# Designing a nanobody against a hemerythrin-like protein

The target is a hemerythrin-like metal-binding protein from Treponema, possibly a single domain of it.

Target sequence: MVLYSVSKGISLDDIRKEKKFVEWDSKFEMGIEKIDSQHKKLVELCDGLYKKIMETRADSSSDWHESMKGALKECADYVLVHFRDEETLMKAAGFPALAEHKRSHEMFTKKVVETVKSFSELSITDAIQFVRFLHEWIFTHIAHEDKLFAKPCRDYISERESLGEPFSF

Starting nanobody: QVQLQESGGGLVQAGGSLRLSCAASGSSISLYSSGWYRQAPGKLRELVAAILRSGSTTYADSVKGRFTISRDNAKNTVYLQMNSLKAEDTAVYYCNALDTSGPPDKYYWGQGTQVTVSS

Modelled complex:
């Protein structure tokens, strides 16, 4: 039934799932300019990874591991910057679930680092599954976990501005 | 150091209401951000509601519109009003207070209070 989709690369279902997850919607905005910009950039990097691996699959070149590793590292490095900035803001605002949010970031980071280290041992199918995992995790994290701190951190930033003590990351 | 004691848990029928209290002693609750968490058997502890030093509040989506966190500085107490209770709200509820004024961050927890929602 789905053999055609698996053996032929991108299916219509894959395209629909990708469009669903990659379409930025203003309802994902937290109202914190730097964080919103970082979220948009993360989505862009994940879409780029997905496109790159699909192009690699269509190209019979033997160099796909090296081609993908650089792109994956760029995404991972940006995620680390983004997590640091989120945690800095949550700490400054006194967000009570800071430790829980940090653990979520740490678990994801551990998964990414382990996969980058073993990347040369991954099949193309495993690499595609990992890129889909990145995309889904990032969107779910933005849509649900990050939303918990959105309002209290916005209010904290506004309060700092009103006191003449603007917050800076 | 602040000490926290929860109260107000118990058995309630679905659709009912409970009000949880988190009484602080040893320090003013106004110096802390506070949260209510819950943990059901076999699940991770999750944040249900938070109230920051500023008074700003946030809620988990699963309780938004049904639960209200508030703080009464004169009584040194944080409350969680829980309305339209559902079976899935059954858990041990914990209050915390967070102090980020100096390294390290310091979390203070109550002992928890059981909430059981029967159908």
């Amino acid at each position: 039934m789905v053999l055609y989709s698996v053996s032929k690369g991108i299916s219509l279902d894959d395209i629909r799932k990708e469009k669903k997850f990659v379409e930025w919607d203003s309802k994902f905005e937290m109202g914190i300019e730097k964080i919103d910009s970082q979220h948009k950039k993360l989505v862009e990097l994940c879409d780029g990874l997905y496109k790159k691996i699909m192009e690699t699959r269509a190209d019979s070149s033997s160099d796909w591991h090296e081609s993908m590793k650089g792109a994956l590292k760029e995404c991972a490095d940006y995620v680390l910057v983004h997590f640091r900035d989120e945690e800095t803001l949550m700490k400054a605002a006194g967000f009570p679930a800071l430790a829980e949010h940090k653990r979520s970031h740490e678990m994801f980071t551990k998964k990414v680092v382990e996969t980058v280290k073993s990347f040369s041992e991954l099949s193309i199918t495993d690499a595609i599954q990992f890129v889909r995992f990145l995309h889904e995790w990032i969107f779910t994290h933005i849509a649900h976990e990050d939303k918990l701190f959105a309002k209290p951190c916005r209010d904290y930033i506004s309060e700092r501005e009103s006191l003449g003590e603007p917050f800076s990351f | 150091q602040v000490q926290l004691q929860e109260s107000g848990g118990g058995l309630v029928q679905a659709g009912g209401s409970l009000r949880l209290s988190c009484a602080a002693s040893g320090s003013s609750i106004s110096l802390y951000s506070s949260g209510w968490y819950r943990q059901a058997p076999g699940k991770l502890r999750e944040l249900v509601a938070a109230i920051l030093r500023s008074g700003s509040t946030t809620y988990a989506d699963s309780v938004k519109g049904r639960f209200t966190i508030s703080r009464d500085n004169a009584k040194n107490t944080v409350y969680l009003q829980m309305n339209s209770l559902k079976a899935e709200d059954t858990a041990v509820y914990y209050c915390n207070a967070l102090d980020t004024s100096g390294p390290p961050d310091k979390y203070y927890w109550g002992q928890g209070t059981q909430v059981t929602v029967s159908s």

The site is a target loop, Gly94 to Ala97, together with its flanking helices and a helical stretch from Lys147 to Glu159. Numbering is sequential along each chain, not an antibody scheme. All structures and outcomes here are computed, and none is measured. Each candidate is compared with the best design so far, called the template.

## 1. Positions 52, 101 and 106

Here's the takeaway for leucine 52 to methionine, serine 101 to valine and lysine 106 to leucine: predicted binding deteriorates sharply. Leu52, in the binder's CDR2 loop, rests against target Ala93 and Pro152, while the two CDR3 residues have no lasting contact. The candidate has no reliable pose, and blame cannot be assigned. The starting design remains the template.

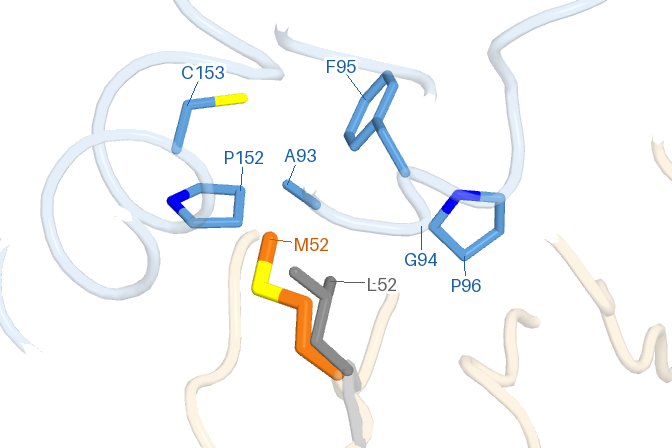
Leucine 52 to methionine, overlaid on the template's pose near target Ala93, Pro96 and Pro152, with the old side chain gray, the new one orange and target residues blue. Each close-up shows one of several predicted models, with close polar atoms joined by dashes; the text follows the consensus of the predictions, so the two can differ.

## 2. Positions 33, 58 and 96

We try serine 33 to leucine, threonine 58 to aspartate and asparagine 96 to glycine; modelled binding drops steeply. Binder Ser33 and Thr58 hydrogen-bond to the target backbone at Gly94 and Leu148, respectively, and binder Asn96 grazes target Pro96. Leucine has no hydroxyl, and aspartate brings charge where threonine packs against target Pro152. Either could contribute, as could glycine's flexibility.

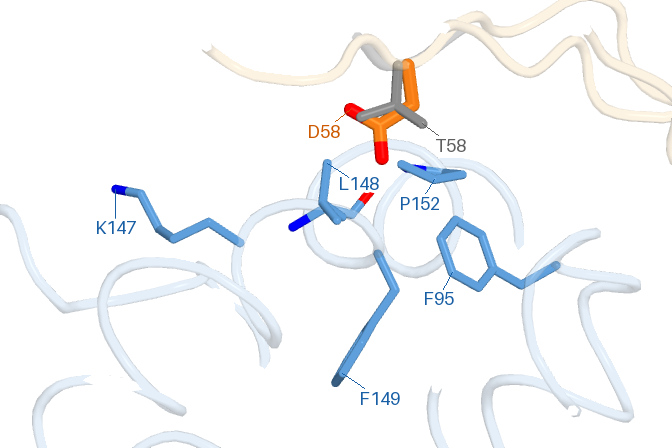
Threonine 58 to aspartate, overlaid on the template's pose beside target Leu148 and Pro152.

## 3. Positions 33 and 35

Under serine 33 to leucine and glycine 35 to arginine, predicted binding is far worse. Both small CDR1 residues lie by target Pro96, and Ser33 also bonds to the loop's backbone. No dependable pose emerges, but crowding of the loop is a reasonable inference.

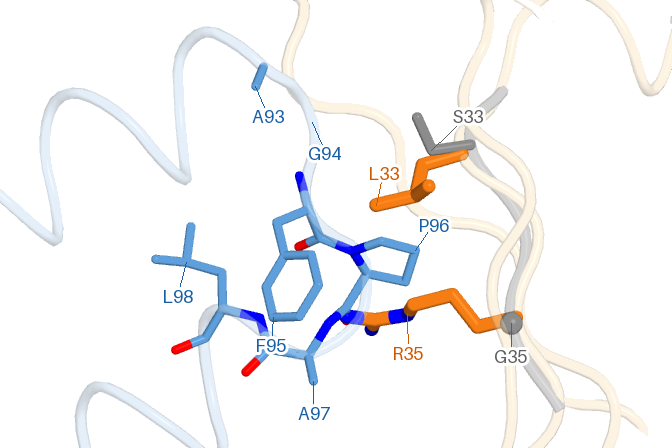
Serine 33 to leucine and glycine 35 to arginine, overlaid on the template's pose along target Ala93 to Leu98.

## 4. Position 56

Swapped into the template, serine 56 to asparagine greatly impairs predicted binding. This CDR2 serine hydrogen-bonds to target Lys151 and Asp155. Asparagine can also donate and accept hydrogen bonds, but it is longer and differently shaped, so polarity alone seems insufficient here.

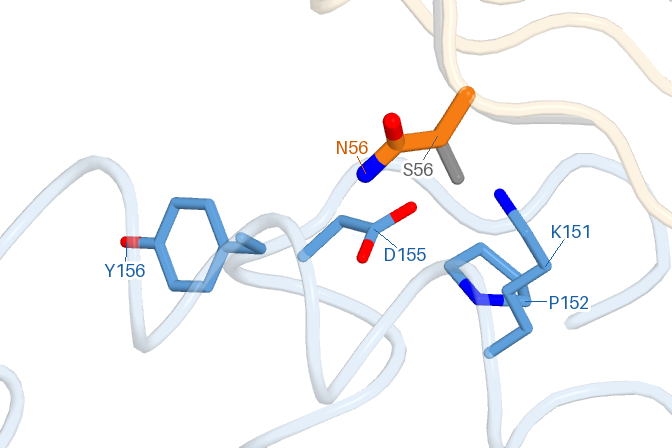
Serine 56 to asparagine, overlaid on the template's pose near target Lys151 and Asp155.

## 5. Position 105

Here's the takeaway for aspartate 105 to serine: computed binding deteriorates badly. Asp105, in CDR3, lies against target Lys91 and forms a salt bridge with it. A short, neutral serine cannot pair with that positive charge in the same way, which probably explains the loss.

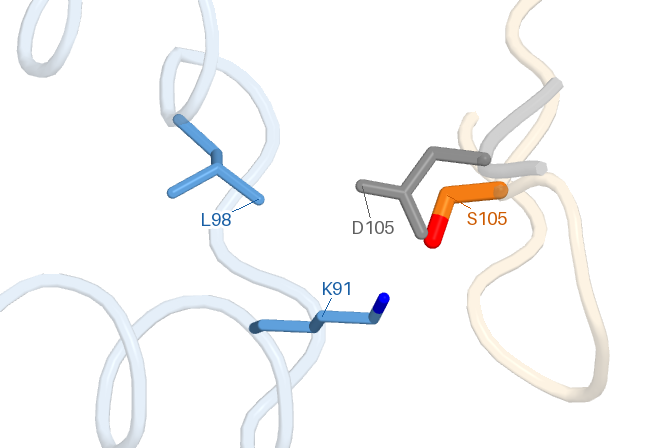
Aspartate 105 to serine, overlaid on the template's pose near target Lys91 and Leu98.

## 6. Positions 35 and 53

We try glycine 35 to serine with arginine 53 to threonine; modelled binding drops far below the template's. Binder Gly35 only brushes target Pro96, and binder Arg53 skims target Ala92 to Gly94. Such light contacts do not explain so large a loss.

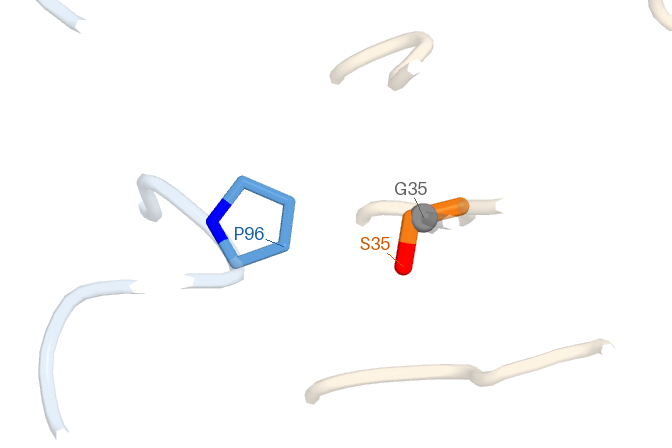
Glycine 35 to serine, beside target Pro96.

## 7. Positions 56, 57 and 107

Under serine 56 to leucine, threonine 57 to isoleucine and tyrosine 107 to glutamine, predicted binding is much worse. Leucine cannot keep serine's hydrogen bonds to target Lys151 and Asp155. Binder Thr57 is peripheral, but Tyr107 in CDR3 packs against target Ala99 and bonds to its backbone. Separate parts of the interface may therefore suffer together.

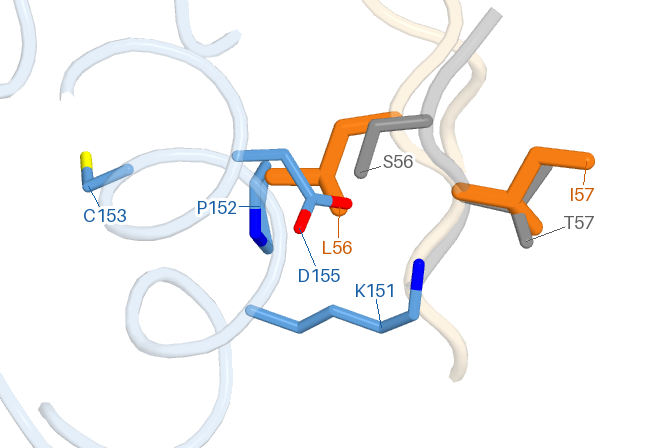
Serine 56 to leucine and threonine 57 to isoleucine, overlaid on the template's pose near target Lys151, Pro152 and Asp155.

## 8. Positions 34 and 52

Swapped into the template, serine 34 to tyrosine and leucine 52 to methionine boost predicted binding. Binder position 34 hardly meets target Pro96 with either side chain. Where Leu52 lies on target Ala93 and Pro152, Met52 reaches Phe95, Pro96 and Pro152. Its flexible, unbranched chain plausibly fits this hydrophobic patch better, although neither mutation is tested alone and methionine did not rescue candidate 1. This becomes the template.

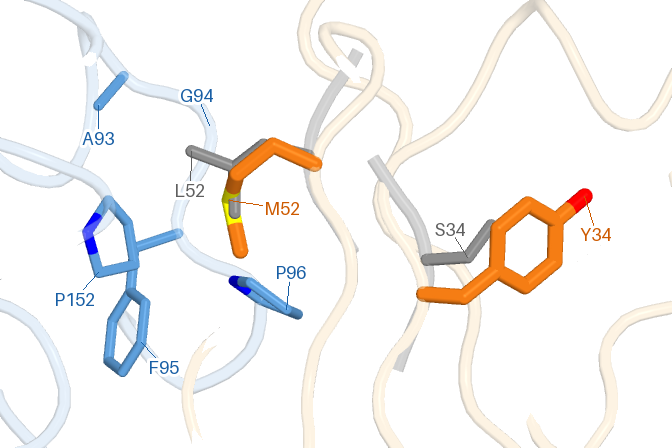
Leucine 52 to methionine and serine 34 to tyrosine, with target Phe95, Pro96 and Pro152.

## 9. Position 56

Here's the takeaway for serine 56 to alanine: predicted binding deteriorates severely. Alanine removes just the hydroxyl that bonds to target Lys151 and Asp155, so crowding is an unlikely cause. Read alongside the asparagine result, this suggests that the position needs both small size and hydrogen bonding.

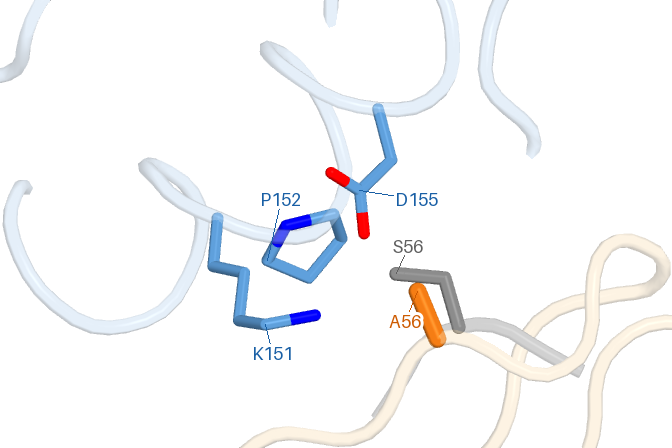
Serine 56 to alanine, with target Lys151, Pro152 and Asp155.

## 10. Positions 57 and 58

We try threonine 57 to tyrosine with threonine 58 to isoleucine; modelled binding drops sharply. Binder Thr57 merely grazes target Lys151, whereas Thr58 nestles against target Leu148 and Pro152 and bonds to the Leu148 backbone. Isoleucine keeps the branching but, like aspartate earlier, lacks the hydroxyl. That is a plausible cause, though the bulky tyrosine may contribute.

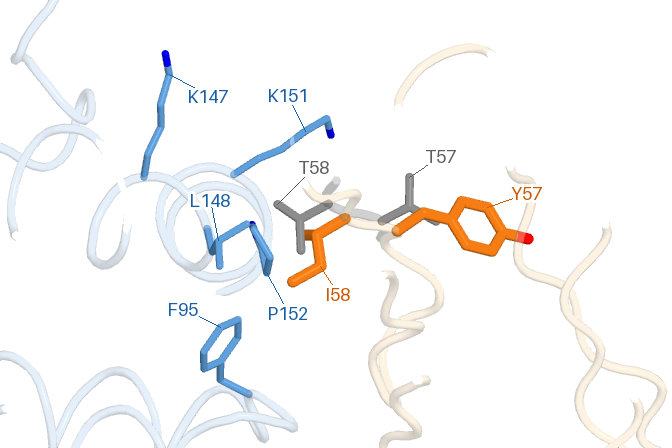
Threonine 58 to isoleucine and threonine 57 to tyrosine, with target Leu148, Lys151 and Pro152.

## 11. Positions 34 and 52

Under tyrosine 34 to threonine and methionine 52 to leucine, computed binding is far worse. The binder gives up the methionine that spans target Phe95, Pro96 and Pro152. Yet the starting design has a defined pose with leucine and this candidate has none, so threonine may do harm of its own. The faint contact at position 34 does not say why.

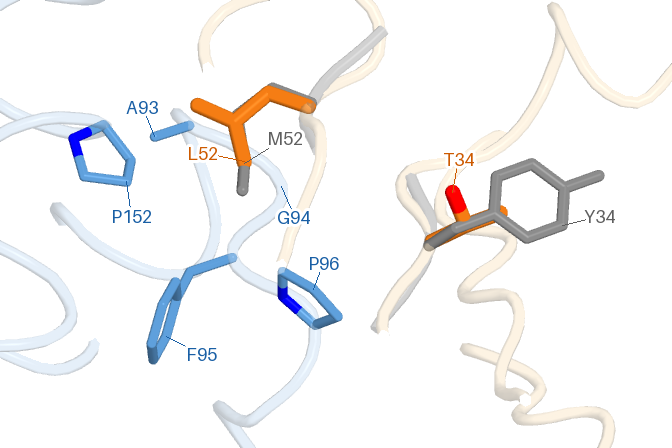
Methionine 52 to leucine and tyrosine 34 to threonine, overlaid on the template's pose near target Phe95, Pro96 and Pro152.

## 12. Positions 35 and 107

Swapped into the template, glycine 35 to aspartate and tyrosine 107 to methionine strongly impair predicted binding. Aspartate puts a charge beside the target's nonpolar Pro96, while methionine lacks the ring and hydroxyl of the tyrosine that engages target Ala99. This candidate cannot separate those effects.

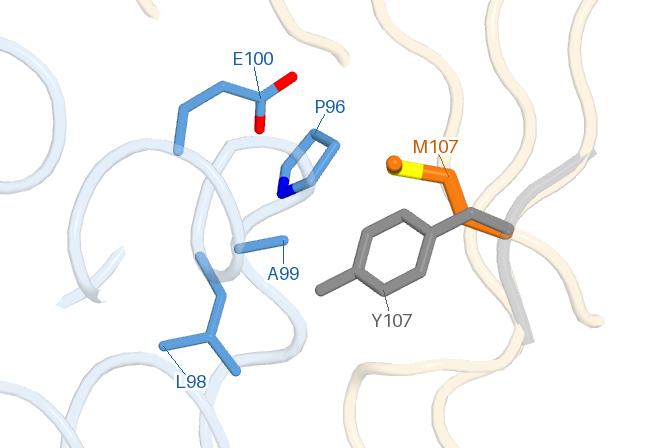
Tyrosine 107 to methionine, overlaid on the template's pose near target Pro96, Ala99 and Glu100.

## 13. Position 98

Here's the takeaway for the binder's leucine 98 to glutamine: predicted binding deteriorates. This CDR3 leucine touches target Gly94 and Pro96, and glutamine keeps only Gly94. Binder Met52 gains contact with Gly94, but binder Tyr107 loses its packing and hydrogen bond at target Ala99. A polar amide seems a poorer neighbour for the proline ring.

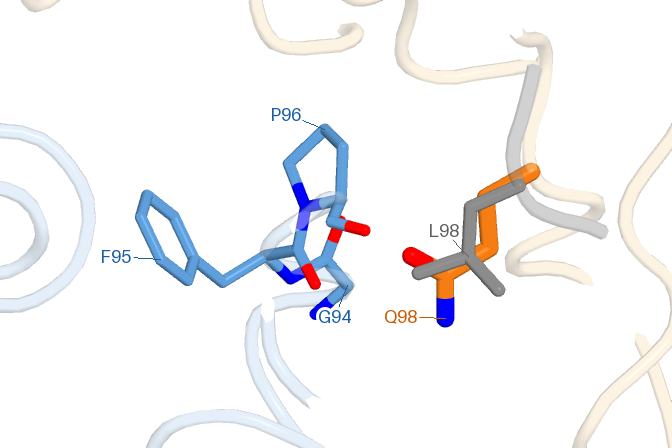
Leucine 98 to glutamine, with target Gly94, Phe95 and Pro96.

## 14. Position 35

We try glycine 35 to aspartate alone; modelled binding drops steeply. This mutation from candidate 12 is thus damaging even with binder Tyr107 intact. Arginine and serine here also appear only in losing candidates, so glycine's value may lie in leaving room for target Pro96.

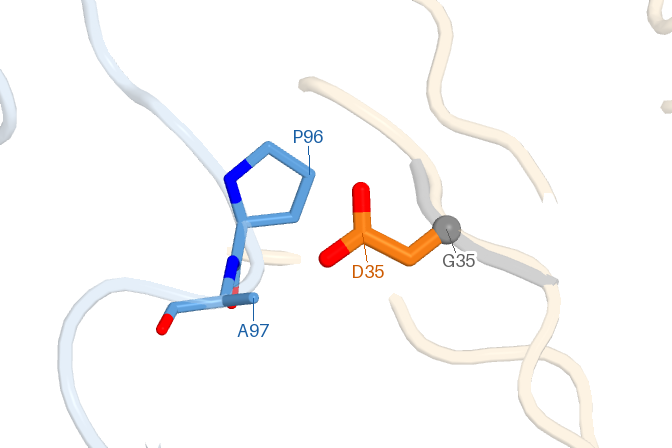
Glycine 35 to aspartate, overlaid on the template's pose beside target Pro96 and Ala97.

## 15. Position 98

Under leucine 98 to valine in the binder, predicted binding is better. Valine keeps target Pro96 and releases Gly94, which binder Met52 picks up. Binder Thr100 gains a hydrogen bond from its backbone to target Lys91. Against that, binder Tyr107 loses its bond to target Ala99, and binder Lys64 nears the like-charged target Lys147. The contrast with glutamine suggests that nonpolar contact with the proline is what counts. Valine joins the template.

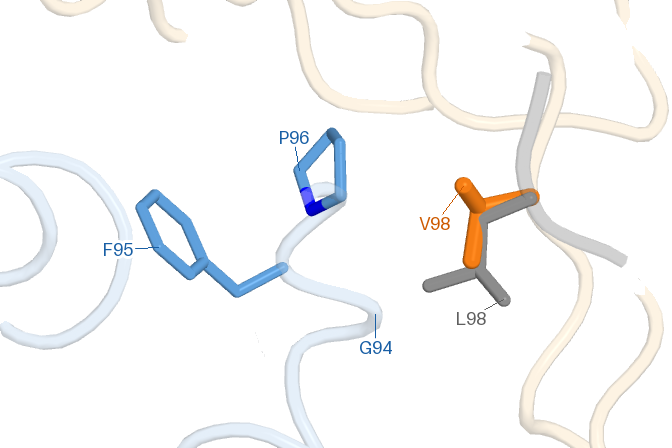
Leucine 98 to valine, with target Gly94, Phe95 and Pro96.

## 16. Positions 34, 105 and 106

Swapped into the template, tyrosine 34 to serine, aspartate 105 to glutamate and lysine 106 to leucine boost predicted binding. The longer glutamate keeps the salt bridge to target Lys91 and also reaches target Lys102. Elsewhere, binder Leu47 gains packing against target Leu148, binder Thr100 meets target Leu98, and the backbone of binder Gly102 bonds to target Lys91.

Position 34 stays marginal and position 106 still has no stable contact, so glutamate is the likeliest contributor, though it is not isolated. Tyrosine 34 appears dispensable here. All three mutations are carried forward.

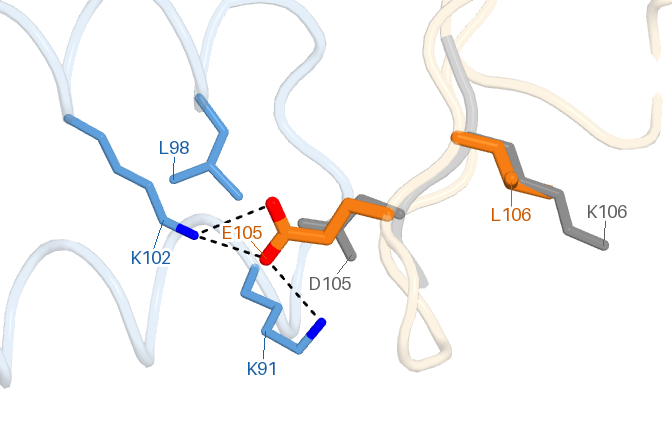
Aspartate 105 to glutamate and lysine 106 to leucine, with target Lys91, Leu98 and Lys102.

## 17. Positions 33 and 107

Here's the takeaway for serine 33 to asparagine with tyrosine 107 to phenylalanine: predicted binding deteriorates. In this template, Tyr107 again bonds to the backbone of target Ala99. Phenylalanine, lacking the hydroxyl, leaves Ala99 and only skims target Pro96. Binder Met52 loses target Gly94 and Phe95, and binder Ser56 loses its bond to target Lys151.

Asparagine does add a hydrogen bond to the target's Ala93 backbone, and binder Tyr37 and Glu105 gain packing against target Glu100 and Lys91, respectively. The losses apparently outweigh these gains.

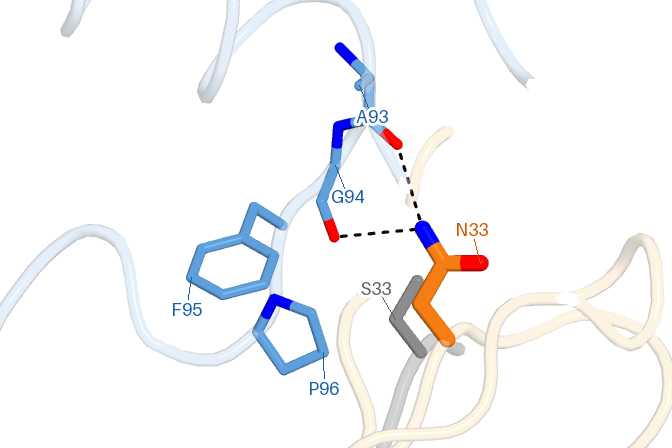
Serine 33 to asparagine, with target Ala93 to Pro96.

## 18. Positions 35, 56 and 100

We try glycine 35 to serine, serine 56 to histidine and threonine 100 to lysine; modelled binding drops heavily. Binder Thr100 hydrogen-bonds with target Lys91 and packs against it and target Leu98, so a lysine here may be repelled. The other mutations add bulk beside target Pro96 and remove the hydroxyl serving Lys151 and Asp155. Any of them could be responsible, and the template stands.

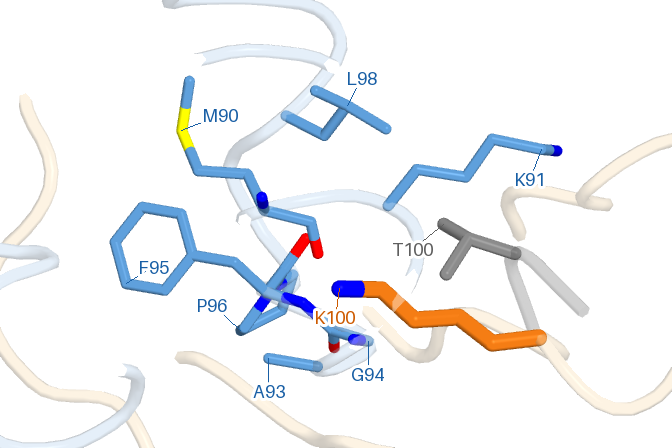
Threonine 100 to lysine, overlaid on the template's pose near target Met90, Lys91 and Leu98.

## What this target wants from a binder

Candidate 16 is the best design, predicted to bind far better than the start and with a confidently modelled interface. Its net mutations are leucine 52 to methionine, leucine 98 to valine, aspartate 105 to glutamate and lysine 106 to leucine.

Final nanobody: QVQLQESGGGLVQAGGSLRLSCAASGSSISLYSSGWYRQAPGKLRELVAAIMRSGSTTYADSVKGRFTISRDNAKNTVYLQMNSLKAEDTAVYYCNAVDTSGPPELYYWGQGTQVTVSS

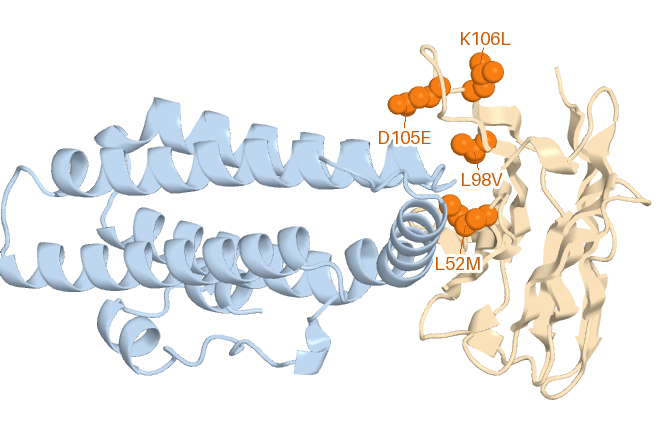
The final complex, with the target pale blue, the binder pale orange and side chains that differ from the start as orange spheres.

The predictions favor a close nonpolar fit around target Phe95 and Pro96, supplied by the binder's flexible Met52 and compact Val98, with Leu47 and Ala50 alongside. Around that centre they favor hydroxyl-bearing residues that bond to the target backbone: binder Ser33, Tyr37, Thr58, Thr100 and Tyr107, although none is tested alone. For the target's charged residues, they favor a small serine at binder position 56, facing Lys151 and Asp155, and an acid at 105, with glutamate reaching both Lys91 and Lys102.

The same predictions argue against adding a side chain at binder Gly35, replacing Ser56, putting a polar amide at 98 or removing the charge at 105.